The target is a MerR family transcriptional regulator, or possibly one domain of it.

Target sequence: METTDFISIERISTHYNIPISFIQNLNEYDLVQFIEVEETVCIYKTEIKEIEKMMRLHYELDINMEGLDAIFNLLNKVDSLKQEVVTLQNKLRLLGDL

The binder was an antibody Fv with a heavy chain (HC) and a light chain (LC), each numbered sequentially. Residues without a chain label belong to the target.

Starting design: VH: QVQLVQSGAEVKKPGSSVKVSCKASGGTFSAKAAHWVRQAPGQGLEWIGRIQLIMGRTNYNQKFKGRATITADKSTSTAYMELSSLRSEDTAVYYCAREVFEDVKYRFYWGQGTLVTVSS VL: QIQLTQSPSSLSASVGDRVTITCSASSSVINVYWYQQKPGKAPKAWIYMTKKLESGVPSRFSGSGSGTDYTLTISSLQPEDFATYYCQQIYGYRLTFGGGTKVEIK

The predicted pose of the binder on its target:
């Protein structure tokens, strides 16, 4: 087992002063991936920024779990499309140099 | 306790479709996802895709994208996998597996398998 | 995506032998799951979360490993252990399986 890039959901709950139940609901909706490390529920540290966004949407804007799911999946689609545009633009630039 | 019961064996002709079902017996249980996996004769296990059971979102192995359709009916605790444009290479036993996370543990519960034979 | 490579692909051993099966991942994983499959039967959950035995699994079986390298060990092979063993992992929504190790008794 490699150590390093995980944080327990209890530490997240304490740090952000949010219920563990909110984090558990995120996992139920596939919005965060849980991992077991030494019988402790953890998440990848790379997911922290997305969790912060979901906390703000939920606690500050009263968006429910279904709304978080819709927003998260739409943002992922937007990011995917942006990446496709960059790829196509690079291909056009190379063709223009020929 | 919780058991997954799959539909019976099927014999199909090339070019047709098959739809396999997988029902949780003993009522519903809280599963995060239903996966479909197949095993051709003498071969290993190959993941087809899954459905996330709360919102119904699906993800597929690229090999099967466009041919496989995974659905679920929460009212009957049943997941389905449909495979279209069948070829002889699709002859396999098709398994469902329910992904469960409970008590800080990932568990996978498997159905008994459904033999699909594709022959002319 | 993460690939799992099992070795050996098959082996023959005598009753009482110590048997070790390896499962190597193309990149680091957290846990591996092991399945026992007998001919004509569905895969049966055997070891979960790398080292935890499923209910009814004999104590002669053990699992270990971390990072990219995982093992299933049978301390004293019995005739009923004749089967094919598969390793599995999950990352995000995708399951990945090793190619299997067929254990035959001499």
């Amino acid at each position: 087992m490699e150590t390093t890039d995980f944080i327990s959901i209890e530490r997240i709950s304490t740090h952000y002063n949010i219920p563990i139940s909110f984090i558990q609901n995120l996992n139920e909706y596939d919005l965060v991936q849980f991992i077991e490390v030494e019988e402790t529920v953890c998440i990848y540290k790379t997911e922290i920024k997305e969790i912060e966004k979901m906390m703000r949407l939920h606690y500050e804007l009263d968006i429910n779990m279904e709304g978080l799911d819709a927003i998260f999946n739409l943002l992922n689609k937007v990011d995917s499309l942006k990446q496709e545009v960059v790829t196509l633009q690079n291909k056009l630039r190379l063709l223009g140099d020929l | 306790q919780v058991q997954l019961v799959q539909s019976g064996a099927e014999v199909k002709k090339p070019g047709s479709s098959v739809k396999v079902s997988c029902k949780a017996s003993g009522g519903t249980f809280s599963a995060k996802a239903a996966h479909w996996v197949r095993q051709a004769p003498g071969q290993g296990l190959e993941w087809i895709g899954r459905i996330q059971l709360i919102m119904g979102r699906t993800n597929y192995n690229q090999k099967f994208k466009g041919r496989a359709t995974i659905t679920a009916d929460k009212s009957t605790s049943t997941a389905y996998m449909e495979l279209s444009s069948l070829r002889s290479e699709d002859t396999a036993v098709y398994y469902c597996a329910r992904e469960v996370f409970e008590d800080v543990k990932y568990r996978f519960y498997w159905g008994q398998g459904t033999l699909v034979t594709v022959s002319s | 995506q993460i690939q799992l490579t099992q070795s050996p692909s098959s082996l023959s051993a005598s009753v009482g032998d110590r048997v070790t099966i390896t499962c190597s991942a193309s990149s680091s994983v957290i846990n591996v799951y092991w399945y026992q499959q007998k001919p004509g039967k569905a895969p049966k959950a055997w070891i979960y979360m790398t080292k935890k035995l499923e209910s009814g699994v004999p104590s002669r079986f053990s699992g270990s490993g971390s990072g990219t390298d995982y093992t299933l060990t049978i301390s004293s092979l019995q005739p009923e252990d004749f089967a094919t063993y598969y390793c599995q992992q999950i990352y995000g929504y995708r399951l990945t399986f090793g190619g299997g190790t067929k254990v035959e008794i001499k």

The site was rich in acidic residues. It ran from a helix bearing Glu28 and Tyr29, through a loop containing Asp30 and Phe34, into the strands and turn spanning Ile35 to Tyr44. Phe6 and a helical patch of Glu66, Asp69 and Asn73 lay alongside. All structures and outcomes described here were computed, not measured in the laboratory.

## Design 1: HC K105R and LC Y91L

In the starting design, HC Lys105 grazed Glu36 and LC Tyr91 rested against Tyr44. With HC K105R and LC Y91L installed, the antibody was predicted to be a superior binder, and both mutations were carried forward. Each new residue kept the same partner, so the contacts did not explain the gain or assign it to either mutation.

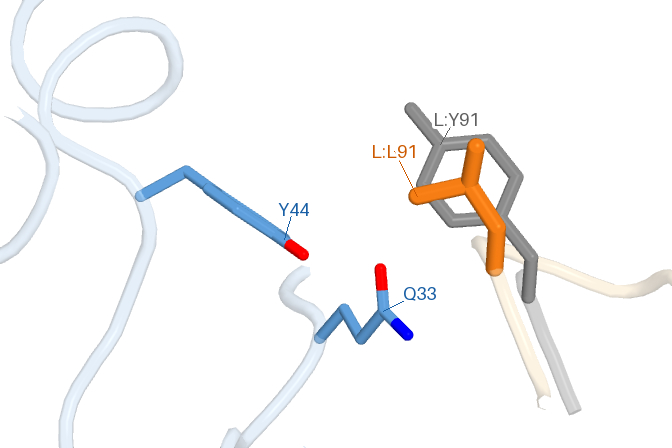
LC Y91L beside Gln33 and Tyr44, with the old side chain in gray, the new one in orange and target residues in blue. Here and below, any dashes link polar atoms that lie close in one sampled model; some don't hold up in repeat predictions, and the text doesn't count them.

## Design 2: HC M55G and LC Y33F

HC M55G removed a side chain lying against Tyr29, Glu66 and Asp69, while LC Y33F removed a hydroxyl that hydrogen-bonded to Glu36. Together they sharply lowered predicted affinity relative to the best design so far. No reliable bound structure emerged, and either loss, or both, could have been responsible.

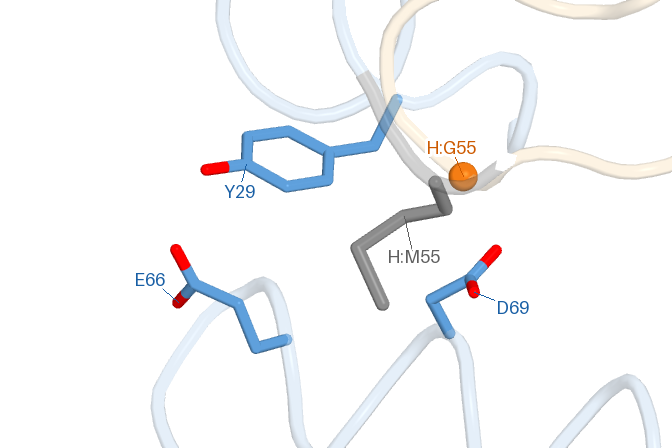
HC M55G, overlaid on the earlier pose, with Tyr29, Glu66 and Asp69.

## Design 3: HC R105E

HC Arg105 made only glancing contact with Glu36. Given R105E, the variant was expected to fall far short of the best design so far in binding the target. It could not be placed with confidence. Electrostatic forces act beyond direct contact, so a glutamate even at this peripheral position may have been repelled by the acidic surface.

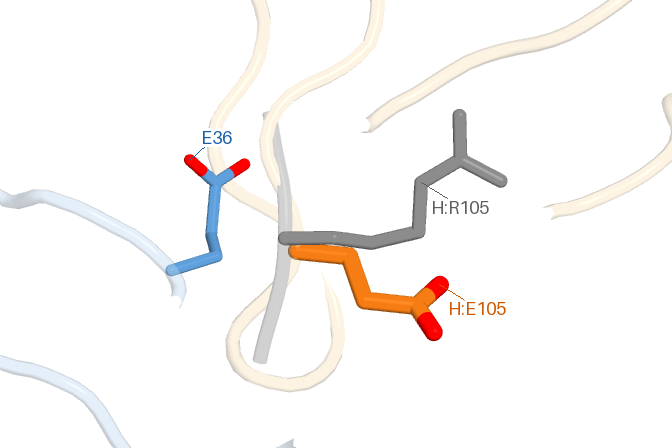
HC R105E, overlaid on the earlier pose, with Glu36.

## Design 4: HC Y106L

HC Tyr106 lay against Phe34 and Glu36, hydrogen-bonding to the Phe34 backbone and, through its own backbone, to Glu36. When the binder took on Y106L, its modelled engagement with the target was severely impaired. The binding mode became uncertain, probably because leucine offers neither the flat ring nor the hydroxyl of tyrosine.

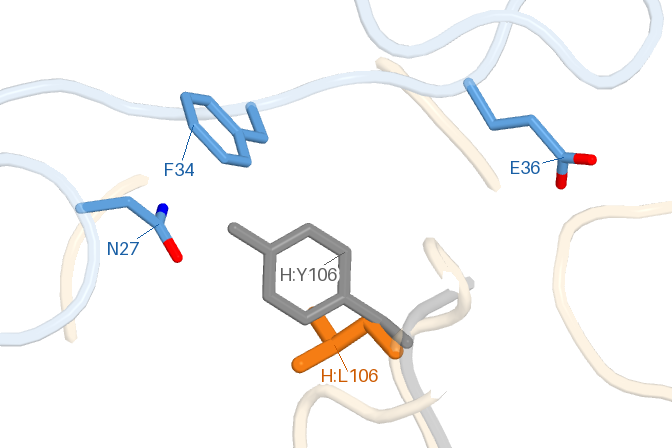
HC Y106L with Asn27, Phe34 and Glu36.

## Design 5: HC R50N

HC Arg50 formed a salt bridge with Asp30. The computed interaction of the R50N variant lost much of its strength against the best design so far. HC Asn50 found no consistent partner, presumably being too short to reach Asp30 and lacking the charge to attract it.

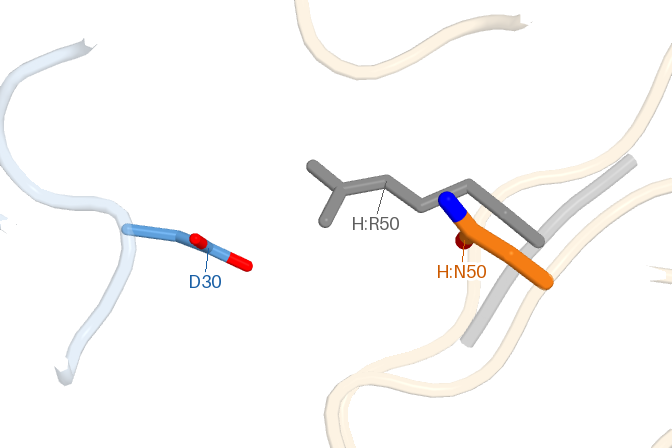
HC R50N with Asp30.

## Design 6: HC F101Y

HC Phe101 nestled against Phe34 and Val41. With F101Y installed, the antibody was predicted to be a far inferior binder. Its position on the target was unresolved. The added hydroxyl may have crowded this nonpolar patch, or been stripped of water without gaining a hydrogen bond in return.

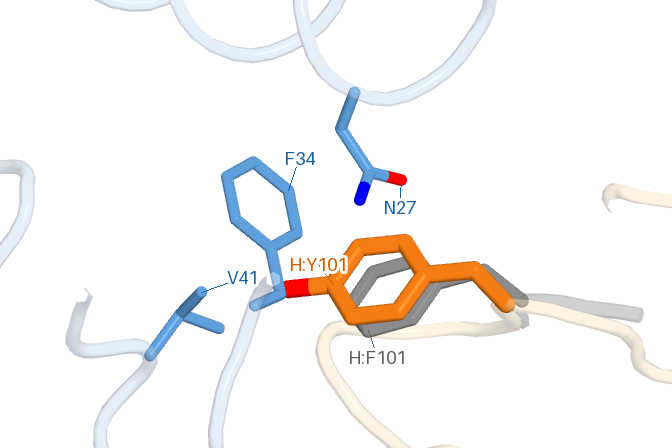
HC F101Y, overlaid on the earlier pose, with Asn27, Phe34 and Val41.

## Design 7: HC V104D

HC V104D replaced a valine that touched Glu39 and Val41. The mutation greatly lowered predicted affinity, leaving Design 1 as the best design so far. No dependable complex was obtained, but a carboxylate would plausibly repel Glu39 and pack poorly against Val41.

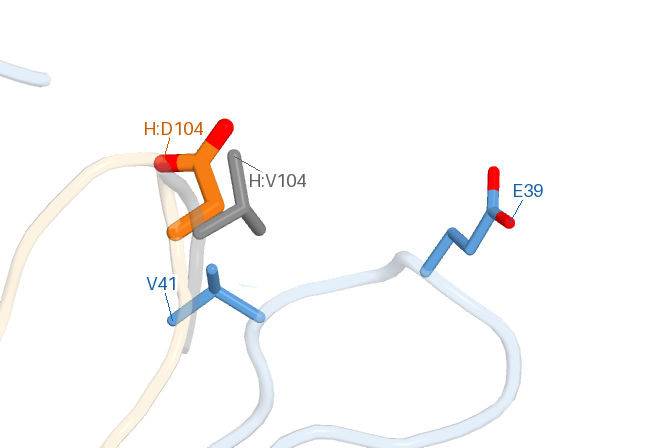
HC V104D, overlaid on the earlier pose, with Glu39 and Val41.

## Design 8: HC M55R

HC Met55 lay across Tyr29, Glu66 and Asp69. Given M55R, the variant was expected to surpass the best design so far in binding, and the mutation was kept. HC Arg55 retained the packing against Tyr29 and Glu66 and formed a salt bridge with Asp69. Elsewhere, LC Tyr93 gained hydrogen bonds to the backbone of Val32 and Gln33. Arginine probably suited the position because its long stem packs much as methionine does, while its charged tip complements the acidic helix.

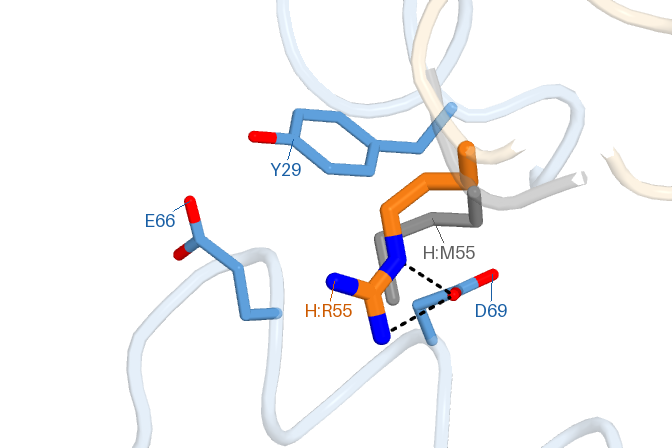
HC M55R with Tyr29, Glu66 and Asp69.

## Design 9: LC M49R

LC Met49 leaned on Glu36. When the binder took on M49R, its predicted engagement was essentially preserved, and the mutation was not adopted. The arginine touched Glu36 and Glu38, hydrogen-bonded to the Glu38 backbone and formed a salt bridge with Glu39. HC Val104 also reached Glu36, but HC Tyr106 lost its backbone hydrogen bond there. That loss, or the cost of desolvating charged groups, may have cancelled the gains.

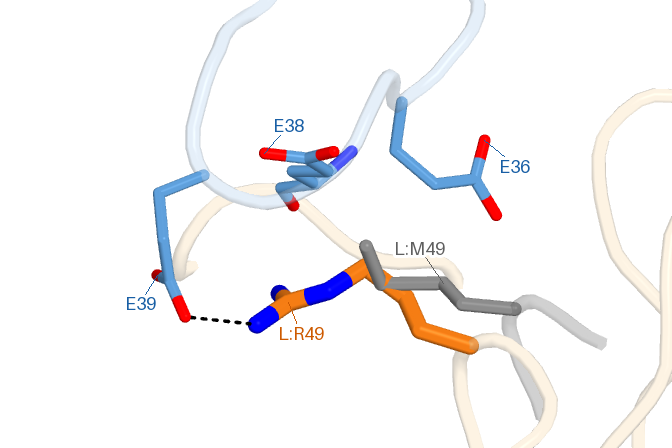
LC M49R with Glu36, Glu38 and Glu39.

## Design 10: LC I30D and LC M49H

LC Ile30 sat against Phe6, Ile35 and Tyr44, and LC Met49 against Glu36. The modelled interaction of the variant carrying I30D and M49H was far weaker than that of the best design so far. LC Asp30 kept only Ile35, whereas LC His49 stayed against Glu36 and hydrogen-bonded to it. Among other shifts, HC Arg105 gained a salt bridge with Glu39 and HC Phe101 lost contact with Val41. A charge on a hydrophobic patch was a likely liability, although neither mutation was tested alone.

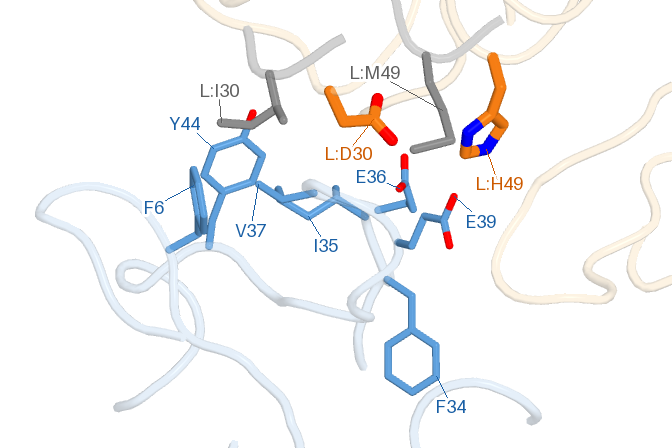
LC I30D and LC M49H with nearby residues including Phe6, Ile35, Glu36 and Tyr44.

## Design 11: HC Q52N

HC Gln52 hydrogen-bonded to the Glu28 backbone and touched Asp30. With Q52N installed, the antibody was predicted to be an inferior binder. Asparagine kept both contacts and added a hydrogen bond to Asp30. However, HC Lys32 shifted from Asn27 to Glu28, and the backbone hydrogen bonds from HC Tyr106 to Glu36 and LC Ile90 to Gln33 disappeared. The shorter side chain may have satisfied its own partners at the expense of the wider fit.

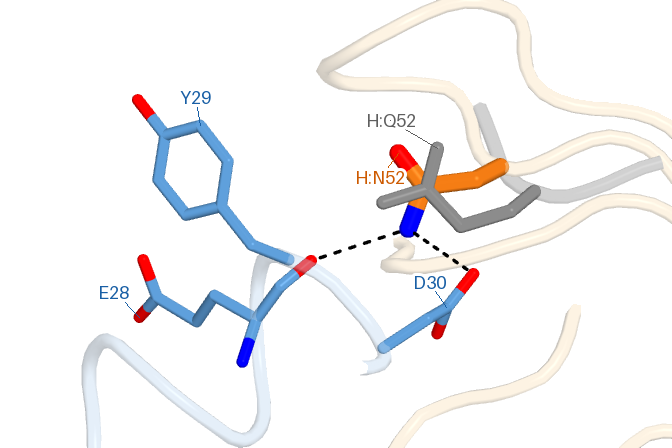
HC Q52N with Glu28, Tyr29 and Asp30.

## Design 12: LC I90V

LC I90V trimmed a residue whose backbone hydrogen-bonded to Gln33. The mutation steeply lowered computed affinity, and no trustworthy bound arrangement was found. The contacts did not explain this, since valine has the same backbone. The isoleucine side chain may have helped hold its loop in shape.

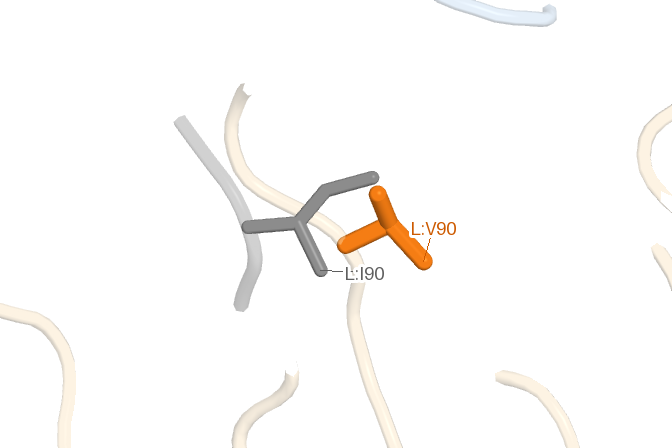
LC I90V, with no target residue near enough to be drawn.

## Design 13: HC I54F and LC V29N

HC Ile54 rested on Tyr29, and LC Val29 just brushed Tyr44. Given HC I54F and LC V29N, the variant was expected to bind far less well than the best design so far. Both local contacts survived, and HC Arg57 gained a hydrogen bond to the Tyr29 backbone. Yet HC Arg55 lost contact with Glu66, and hydrogen bonds from LC Ile90 to Gln33 and LC Tyr93 to Val32 vanished. Either mutation might have altered how the antibody was seated.

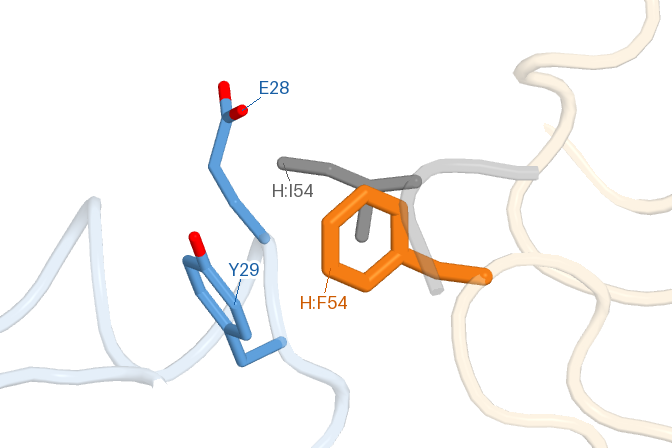
HC I54F with Glu28 and Tyr29.

## Design 14: HC Q52N and LC Y93N

HC Gln52 contacted Glu28 and Asp30. LC Tyr93 lay along Asp30 and Gln33 and hydrogen-bonded to their backbone and that of Val32. When the binder took on HC Q52N and LC Y93N, its predicted engagement was impaired. HC Asn52 made the same contacts as in Design 11, while LC Asn93 scarcely reached Asp30. Because Q52N was unfavorable by itself, the cost of losing the tyrosine remained unclear.

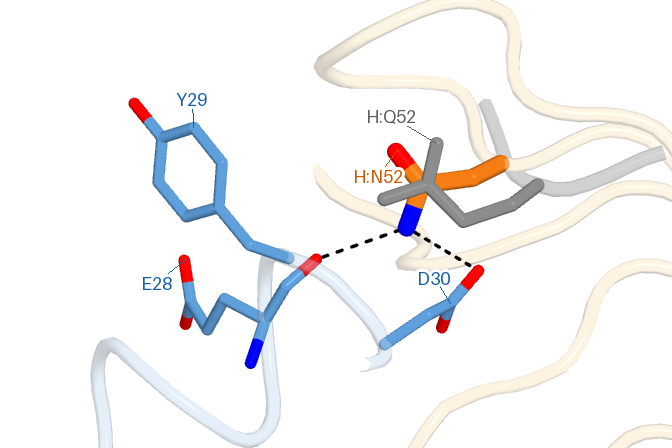
HC Q52N beside Glu28, Tyr29 and Asp30.

## Design 15: HC R55A and HC R57K

Both arginines formed salt bridges with Asp69, with HC Arg55 also touching Tyr29 and Glu66, and HC Arg57 touching Asn73. The computed interaction of the variant carrying R55A and R57K lost a great deal of strength against Design 8, still the best design so far. Its binding geometry was uncertain. Alanine lacks arginine's reach and charge, and lysine has a less versatile hydrogen-bonding tip, so either could have contributed.

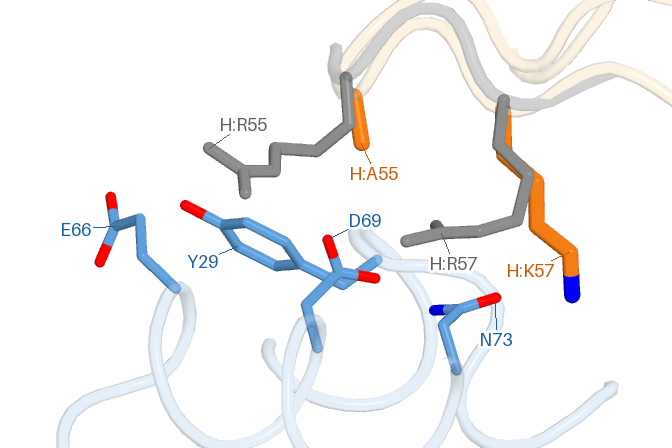
HC R55A and HC R57K, overlaid on the earlier pose, with Tyr29, Glu66, Asp69 and Asn73.

## Design 16: LC I30P

LC Ile30 contacted Phe6, Ile35 and Tyr44. With I30P installed, the antibody was predicted to be a superior binder, and the mutation was retained. Proline kept Phe6 and Ile35 but gave up Tyr44. HC Arg55 and HC Arg57 now packed against Asp69, and HC Gln52 moved its hydrogen bond from the backbone of Glu28 to that of Tyr29. Proline may have stiffened its loop in a favorable shape while still presenting a nonpolar surface.

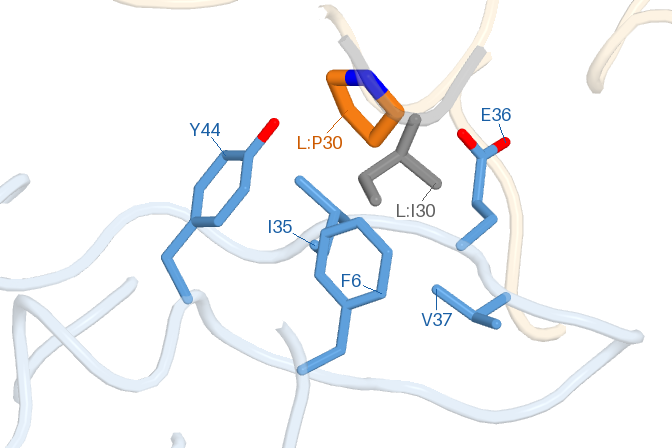
LC I30P with nearby residues including Phe6, Ile35 and Tyr44.

## Design 17: HC V104K and LC G92D

HC V104K replaced a valine touching Glu39, Thr40 and Val41, and LC G92D replaced a glycine whose backbone hydrogen-bonded to Gln33. The pair left predicted affinity about unchanged and was not carried forward. HC Lys104 lay against Val41 and hydrogen-bonded to the Glu39 backbone. LC Asp92 kept the bond to Gln33, but LC Tyr93 lost its bond to Val32. The mutations may each have been neutral or may have offset one another.

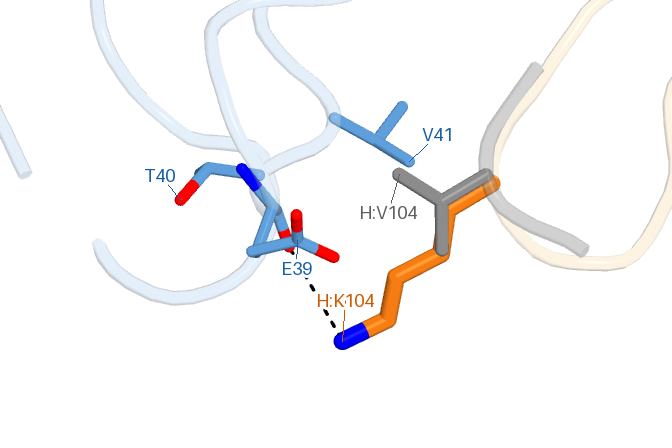
HC V104K with Glu39, Thr40 and Val41.

## What the predictions favored

The best design overall was Design 16, which carried HC M55R, HC K105R, LC I30P and LC Y91L. It had a confidently modelled interface and was predicted to bind far better than the starting design.

Final design: VH: QVQLVQSGAEVKKPGSSVKVSCKASGGTFSAKAAHWVRQAPGQGLEWIGRIQLIRGRTNYNQKFKGRATITADKSTSTAYMELSSLRSEDTAVYYCAREVFEDVRYRFYWGQGTLVTVSS VL: QIQLTQSPSSLSASVGDRVTITCSASSSVPNVYWYQQKPGKAPKAWIYMTKKLESGVPSRFSGSGSGTDYTLTISSLQPEDFATYYCQQILGYRLTFGGGTKVEIK

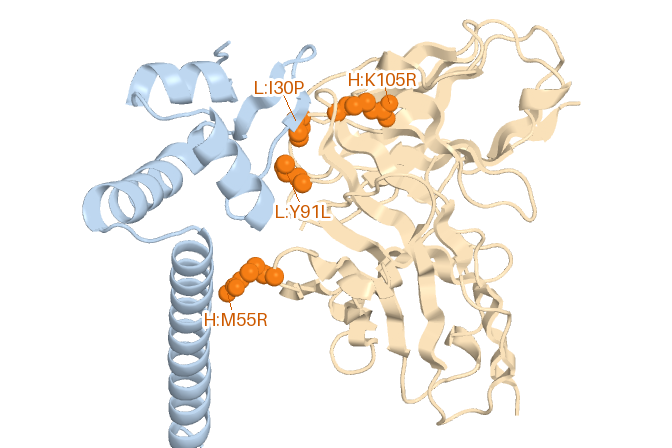
The final complex, with the target in pale blue, the binder in pale orange and side chains that differ from the start as orange spheres.

The predictions favored long, positively charged side chains facing the target's acids: HC Arg50 at Asp30, HC Arg55 and HC Arg57 at Asp69, and a basic residue at HC 105 near Glu36. HC Lys32 and LC Lys52 supplied further salt bridges but were never varied. Extra positive charge was not always rewarded, as LC M49R showed.

Around Phe34, the preferred residues were phenylalanine at HC 101 for nonpolar packing and tyrosine at HC 106 for packing and hydrogen bonding. Proline at LC 30 suited the patch formed by Phe6 and Ile35. Glutamine at HC 52 and isoleucine at LC 90 were favored over their shorter relatives, while LC 90, 92 and 93 provided hydrogen bonds around Gln33.

The predictions argued against acidic residues at HC 104 and HC 105, and against a hydroxyl on the HC 101 ring. With less certainty, because those mutations came in pairs, they also disfavored an acid at LC 30 and very small residues at HC 55. New local contacts were a poor guide when established ones were lost elsewhere in the interface.